Researcher: Which surface does this minibinder cover? The target is a bacterial sigma 54 modulation protein, also called S30EA ribosomal protein.

Target sequence: MKVQLNTDKNVQADESLVNHAQEALETALGRFGDQILRVEVHVSDVNGGKSGDNDKHCTMEARVENRPPVVASHDADTVRAAVTGAARKLQRVLDSSFGKLGA

Starting binder: MIFRIIVKVPDPKNPKKFLPDVPPEWILVYVDDDLSPEEIRRDYKELTLFVMSRKYGISEKELAEFWREIIKSSKENIENNPYLNL

In silico complex, binder last:
């Protein structure tokens, strides 16, 4: 599946983060296969990163073949946790949609 | 919880109006269910506007100005999403 990662100025987008996002999304959405056309990932840091008050925010939009786009977000103390949490929320939406068909 | 919202395509020249000949589109929005009703409404709106902004090239701030018109564009939004009437 195609993954696009975007960050604001307060978040460093590096190879490690891109790889984590790809792994988190493969884990969460891989069973849906080629139906996942693209996932846009947007990560930001609301407070500049010092407190640990869930100030890392990740929003994801999944474009699914022949289905409405799905959107979710997650706040966490770290960028990696925010990404993982958002991916799991996308999975929950898709499980509900596809689970109705194959549960 | 999962909200289904149907949106009409905004006119890029006048986002307060919708393109009459373009079919409406569905969006699936996930919001945590352990939030307060006010937080649920905020997250639902924010996530919906995020998708619309990226799809139609209209800023989230501009779309937010006619959020109620977007929601009211289809009776299904109100019927499927009880928090829209709170």
């Amino acid at each position: 599946m195609k993954v696009q990662l975007n960050t604001d100025k307060n978040v460093q987008a590096d190879e490690s983060l891109v790889n984590h996002a790809q792994e988190a999304l493969e884990t969460a959405l891989g069973r849906f296969g080629d139906q996942i056309l693209r996932v846009e990932v947007h990560v930001s840091d609301v407070n500049g990163g010092k407190s640990g008050d869930n100030d890392k925010h990740c929003t994801m939009e999944a474009r699914v073949e022949n289905r409405p786009p799905v959107v979710a977000s997650h706040d966490a103390d770290t960028v990696r946790a925010a990404v993982t949490g958002a991916a799991r929320k996308l999975q929950r939406v898709l499980d509900s949609s596809f689970g109705k068909l194959g549960a | 919880m999962i909200f289904r919202i149907i949106v009409k395509v905004p006119d890029p020249k006048n986002p307060k109006k919708f393109l009459p000949d373009v079919p409406p589109e569905w969006i699936l929005v996930y919001v945590d269910d352990d939030l307060s009703p006010e937080e649920i409404r905020r997250d639902y709106k924010e996530l919906t506007l995020f998708v619309m902004s990226r799809k139609y090239g209209i800023s989230e701030k501009e779309l937010a100005e006619f959020w109620r018109e977007i929601i009211k564009s289809s009776k299904e939004n109100i019927e499927n999403n009880p928090y829209l009437n709170l």

Modeller: It covers part of a beta sheet and a neighbouring helix. The binder's second strand pairs with the sheet's edge, while its first helix lies across the face. Every structure here, and every gain, loss or tie, is computed rather than measured.

Researcher: The start is our working design, and the first trial is L47S. Binder Leu47, in the first helix, rests against target Val71 and Ala72. Which better describes the variant: a stronger predicted binder, or a weaker one?

Modeller: A far weaker one. No reliable bound arrangement emerges. Serine probably cannot fill the space that leucine occupies against the sheet.

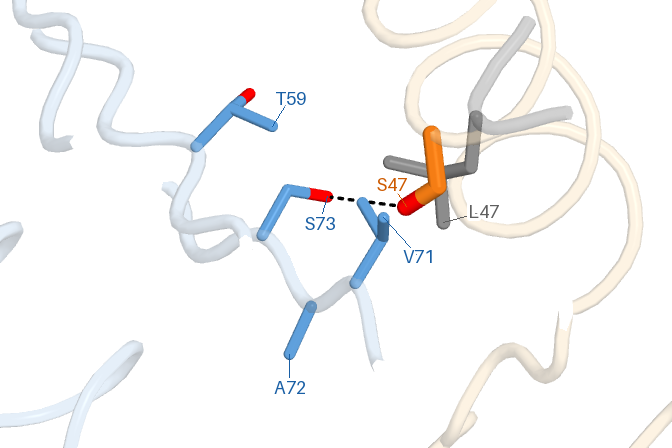
L47S beside target Val71 and Ala72, with the old side chain gray, the new one orange and target residues blue. Dashes in these pictures mark polar contacts in a single prediction; some don't hold up in repeat predictions, and the text doesn't count them.

Researcher: Binder Tyr30, on the pairing strand, shares backbone hydrogen bonding with target Val71, touches Ala72, Lys89, Arg92 and Val93, and hydrogen-bonds to Arg92. Would Y30D help or hurt?

Modeller: Hurt badly, by the prediction, which cannot place the variant with confidence. Aspartate could still pair through its backbone, so the likely loss is the ring bridging the target's strand and helix.

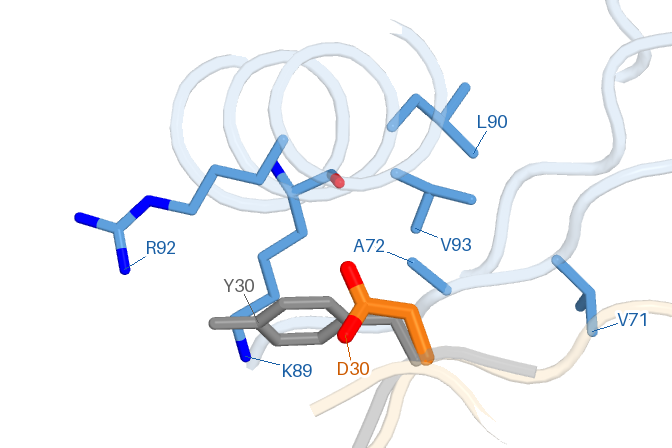
Y30D laid onto the earlier design's pose, near target Val71, Lys89, Arg92 and Val93.

Researcher: Val51, in the binder helix, touches target Glu61 and Val71. Does V51A outperform the working design?

Modeller: Yes, it is predicted to, and the edit is carried forward. Ala51 touches only Val71, while binder Arg54 gains contact with target Glu40 and loses its hydrogen bond to target His42. A smaller side chain may relieve crowding beside the charged Glu61.

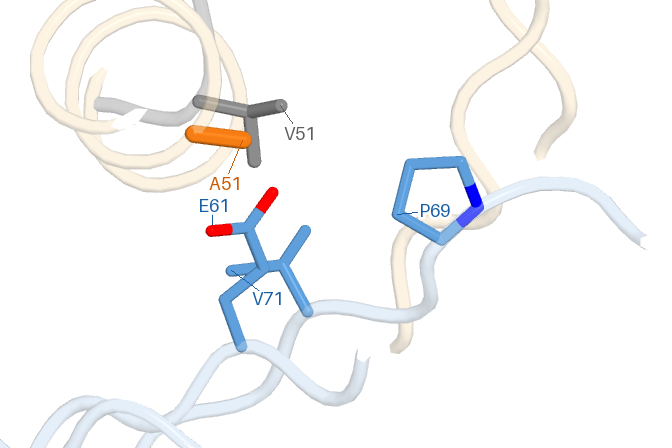
V51A near target Glu61 and Val71.

Researcher: L47M replaces the binder leucine on target Val71 and Ala72 with another hydrophobic residue. Is this variant stronger or weaker than the working design?

Modeller: Much weaker in the prediction, with no trustworthy placement. Hydrophobicity alone seems insufficient, as flexible, unbranched methionine may not reproduce leucine's shape.

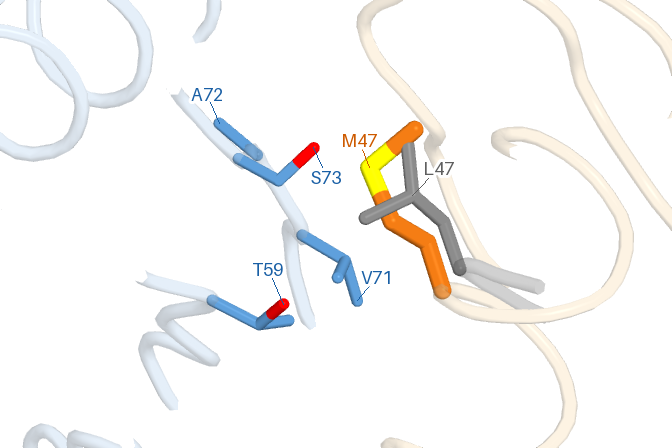
L47M near target Val71, Ala72 and Ser73.

Researcher: Phe50, in the binder helix, lies against target His42 and Thr59. Weaker or stronger: the binder with F50D?

Modeller: Far weaker, as computed. Its position on the target becomes uncertain. The edit probably removes a broad packing surface and puts a charge where shedding water is costly.

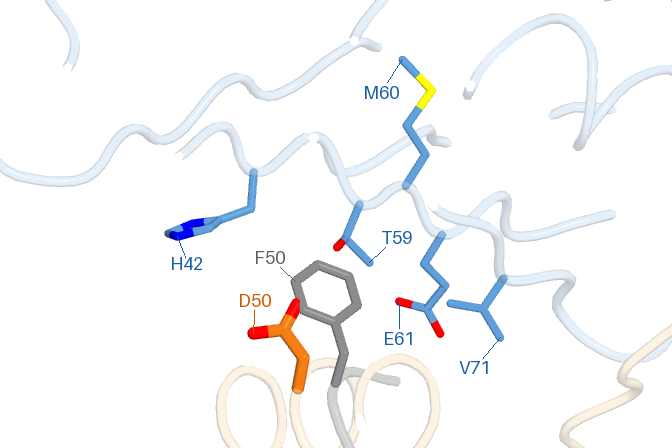
F50D laid onto the earlier design's pose, near target His42, Thr59 and Glu61.

Researcher: Asp32, in a binder loop, forms a salt bridge with target Lys89. Tighter or looser binding after D32E?

Modeller: Looser, the prediction says. Yet Glu32 keeps the bridge and also leans against Lys89, and binder Arg54 gains a backbone hydrogen bond to target Arg63. These contacts don't explain the decline.

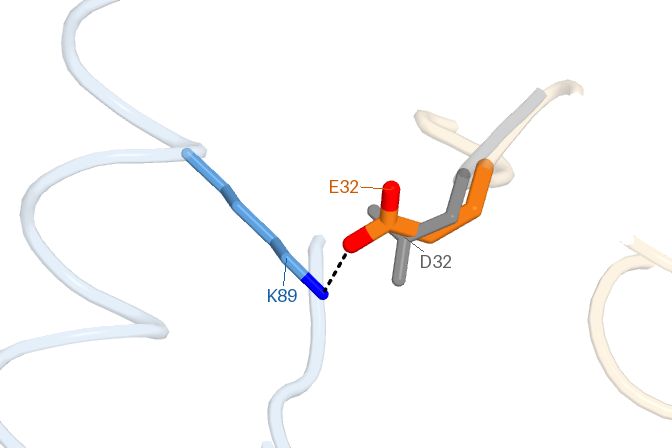
D32E beside target Lys89.

Researcher: Arg54, in the binder helix, now touches target Glu40 and forms a salt bridge with it. Is the R54K variant better described as a stronger binder or a weaker one?

Modeller: A stronger predicted binder, so R54K joins V51A in the working design. Lys54 touches Glu40 without the salt bridge, and binder Phe50 gains contact with target Met60. Perhaps the smaller lysine lets the helix settle better, outweighing the lost bridge.

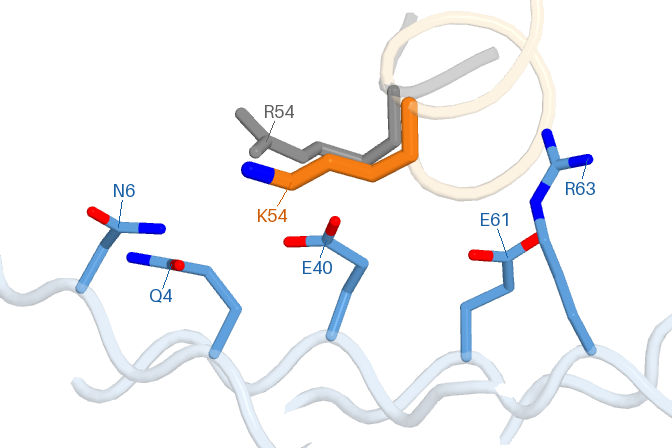
R54K near target Glu40, Glu61 and Arg63.

Researcher: Trp26, on the binder's pairing strand, touches Pro68 in a target loop. Would W26E help or hurt the interaction?

Modeller: It is expected to help, and the working design takes it on. Glu26 still touches Pro68, so the contacts offer no clear reason. If the site is partly exposed to water, glutamate may suit it better than a large aromatic ring.

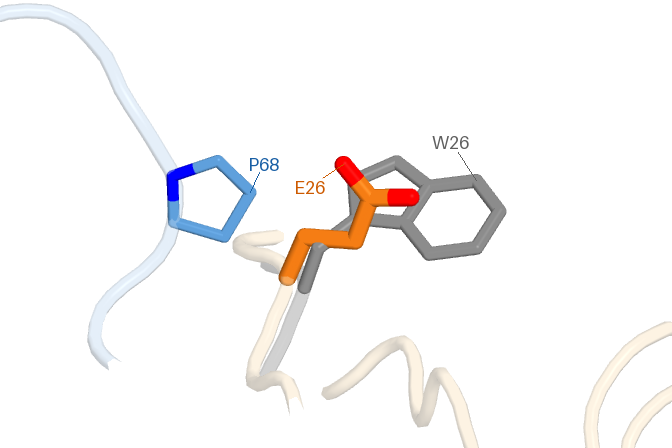
W26E beside target Pro68.

Researcher: Binder Leu47 now touches target Val71, Ala72 and Ser73. Does L47I outperform the working design at binding?

Modeller: No, it is predicted to underperform by a wide margin. Ile47 misses Ala72. Binder Val29 loses target Val71 and binder Phe50 loses target Met60 and Glu61, although binder Tyr30 gains packing against target Arg92. Branching closer to the backbone apparently disturbs the surrounding fit.

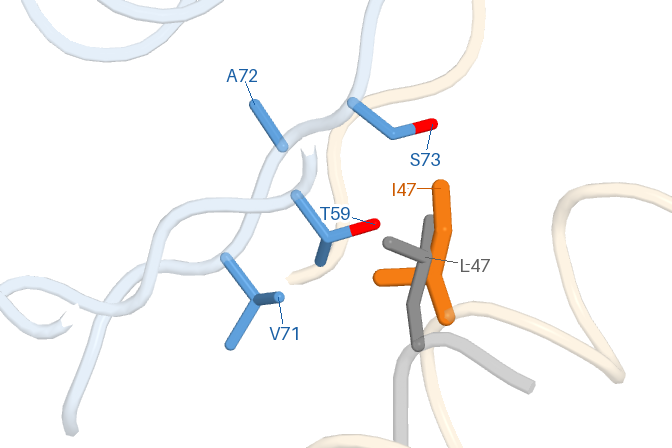
L47I near target Val71, Ala72 and Ser73.

Researcher: Ile2, on the binder's first strand, touches Val93 in the target helix. Is I2V stronger or weaker than the working design?

Modeller: Neither; it is modelled about on par, so Ile2 stays. Valine still reaches Val93, suggesting that isoleucine's extra carbon adds little.

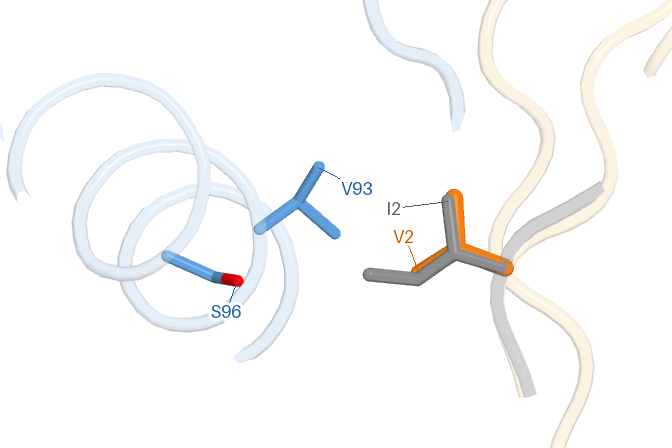
I2V near target Val93 and Ser96.

Researcher: I2W puts a large ring in place of that same isoleucine against target Val93. Weaker or stronger?

Modeller: Predicted binding is much weaker. Trp2 loses Val93 and only grazes target Ser96. Binder Ala51 loses target Val71, though binder Asp32 gains packing against target Lys89. The ring is probably too bulky for this spot.

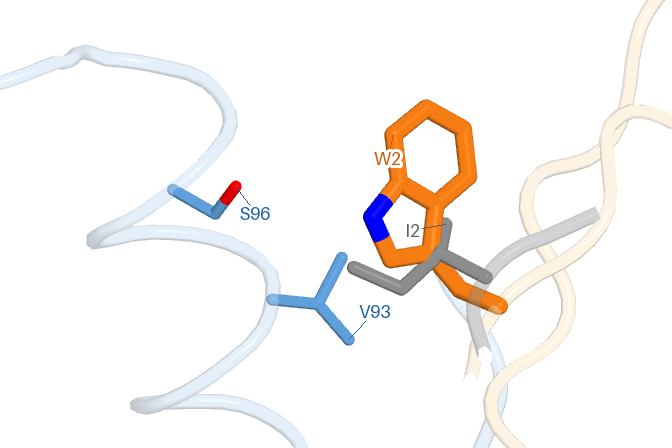
I2W near target Val93 and Ser96.

Researcher: L47A shortens the binder leucine lying on target Val71, Ala72 and Ser73. Tighter or looser binding?

Modeller: Far looser, as modelled. Ala47 reaches only Val71. Binder Val29 and Ala51 both lose that target residue, with Ala51 touching target Glu61 instead. A lone methyl group likely leaves a gap and shifts the neighbouring packing.

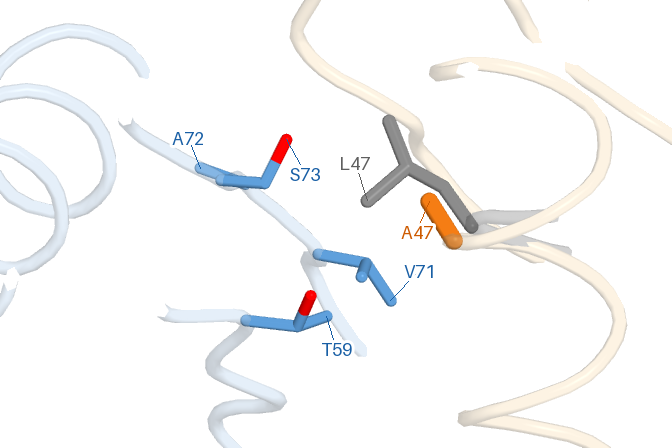
L47A near target Val71, Ala72 and Ser73.

Researcher: L47K puts a positive charge where the leucine meets those same three target residues. Which describes it better: a stronger binder than the working design, or a weaker one?

Modeller: A weaker one in the prediction, though less severely than the earlier replacements here. Lys47 keeps all three contacts and hydrogen-bonds to target Ser73, but binder Val29 and Ala51 lose target Val71. Lysine's hydrocarbon stem may partly stand in for leucine.

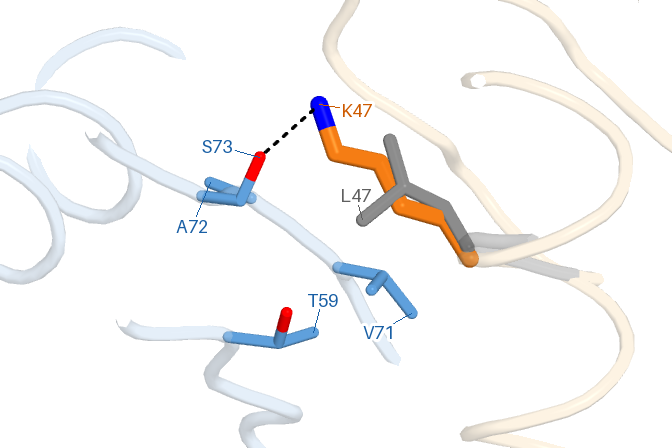
L47K near target Val71, Ala72 and Ser73.

Researcher: Would L47R, replacing that leucine on target Val71, Ala72 and Ser73 with arginine, help or hurt?

Modeller: It is predicted to hurt greatly. Arg47 touches Val71 and Ser73 and hydrogen-bonds to the latter, but misses Ala72. Binder Phe50 loses target Met60, and binder Lys54 loses a backbone hydrogen bond to target Arg63. The new bond apparently cannot compensate for a poorer fit.

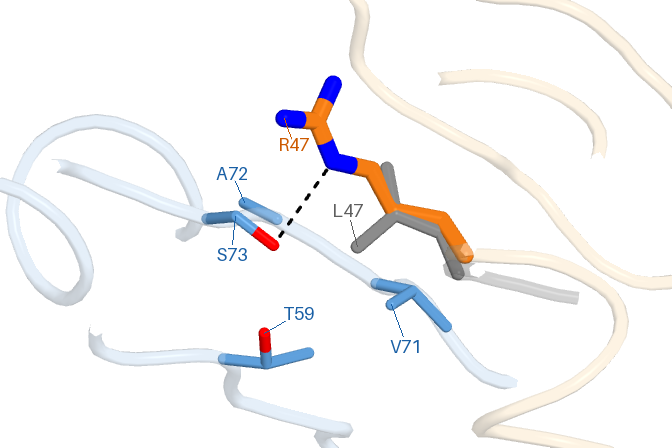
L47R near target Val71, Ala72 and Ser73.

Researcher: Val29, on the binder's pairing strand, sits against target Val71. Does V29A outperform the working design?

Modeller: No, its computed binding falls short. Ala29 hardly reaches Val71, and binder Tyr30 loses target Ala72. Binder Leu28, Tyr30 and Glu46 gain interactions with target Pro68, Arg92 and His57 respectively, but these seemingly cannot replace the central packing.

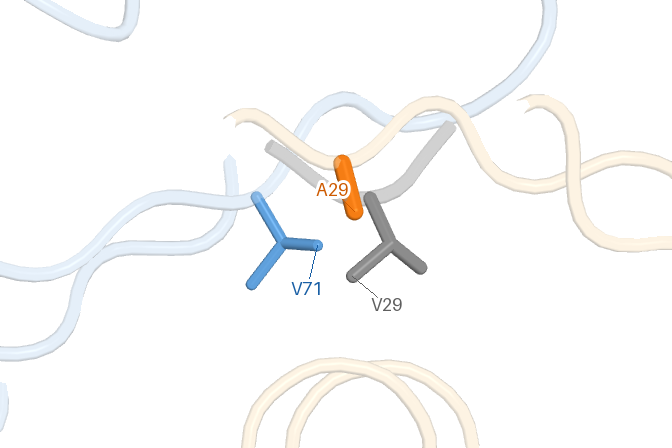
V29A beside target Val71.

Researcher: Binder Leu28, on the same strand, makes backbone hydrogen bonds with target Pro69 and Val71 and touches target Val70 and Val93. Is L28F a stronger or weaker binder?

Modeller: Neither; predicted binding is about level, so Leu28 stays. Phe28 keeps the backbone bonds and Val70, trading Val93 for target Pro68, Ser97 and Phe98, while binder Tyr30 gains packing against target Arg92. The gains and the loss may cancel.

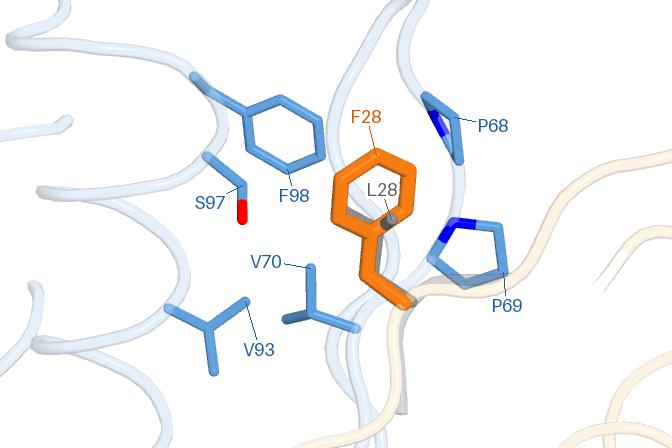
L28F near target Pro68, Val70, Val93, Ser97 and Phe98.

Researcher: Weaker or stronger: the binder with L28Y, replacing that leucine against target Val70 and Val93?

Modeller: Neither, by the prediction, and the working design is unchanged. Tyr28 keeps both contacts and the backbone bonds, adding target Pro68 and Ser97. The site seems to have room for a ring without rewarding it.

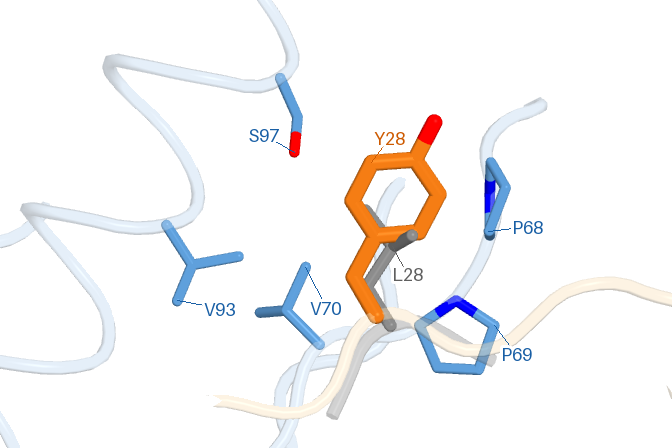
L28Y near target Pro68, Val70, Val93 and Ser97.

Researcher: Which design ranks best overall?

Modeller: The one carrying V51A, R54K and W26E. Its predicted binding is far better than the start's, and its interface is modelled with confidence.

Its sequence: MIFRIIVKVPDPKNPKKFLPDVPPEEILVYVDDDLSPEEIRRDYKELTLFAMSKKYGISEKELAEFWREIIKSSKENIENNPYLNL

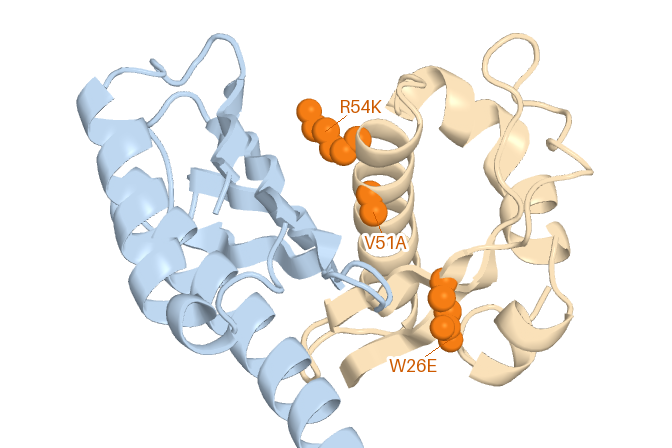
The whole final complex, with the target pale blue, the binder pale orange and the side chains changed by W26E, V51A and R54K as orange spheres.

Researcher: What does this target want from a binder?

Modeller: The predictions favor a strand paired with target Pro69 and Val71 through the backbones of binder residues 28 and 30, with well-fitted packing around it. Binder Leu47 and Val29 cover target Val71, and leucine beats every alternative tried at 47. Binder Tyr30 reaches the target helix and Phe50 covers the sheet. Both rings appear important, though each is compared only with aspartate.

Elsewhere on the binder, they favor small alanine at 51, isoleucine or valine at 2, and leucine, phenylalanine or tyrosine at 28. Among charged residues, they prefer glutamate to tryptophan at 26, aspartate to glutamate at 32, and lysine to arginine at 54. They argue against reshaping Leu47, trimming Val29, putting tryptophan at 2 or aspartate at 30 or 50, and giving up close packing for an extra hydrogen bond.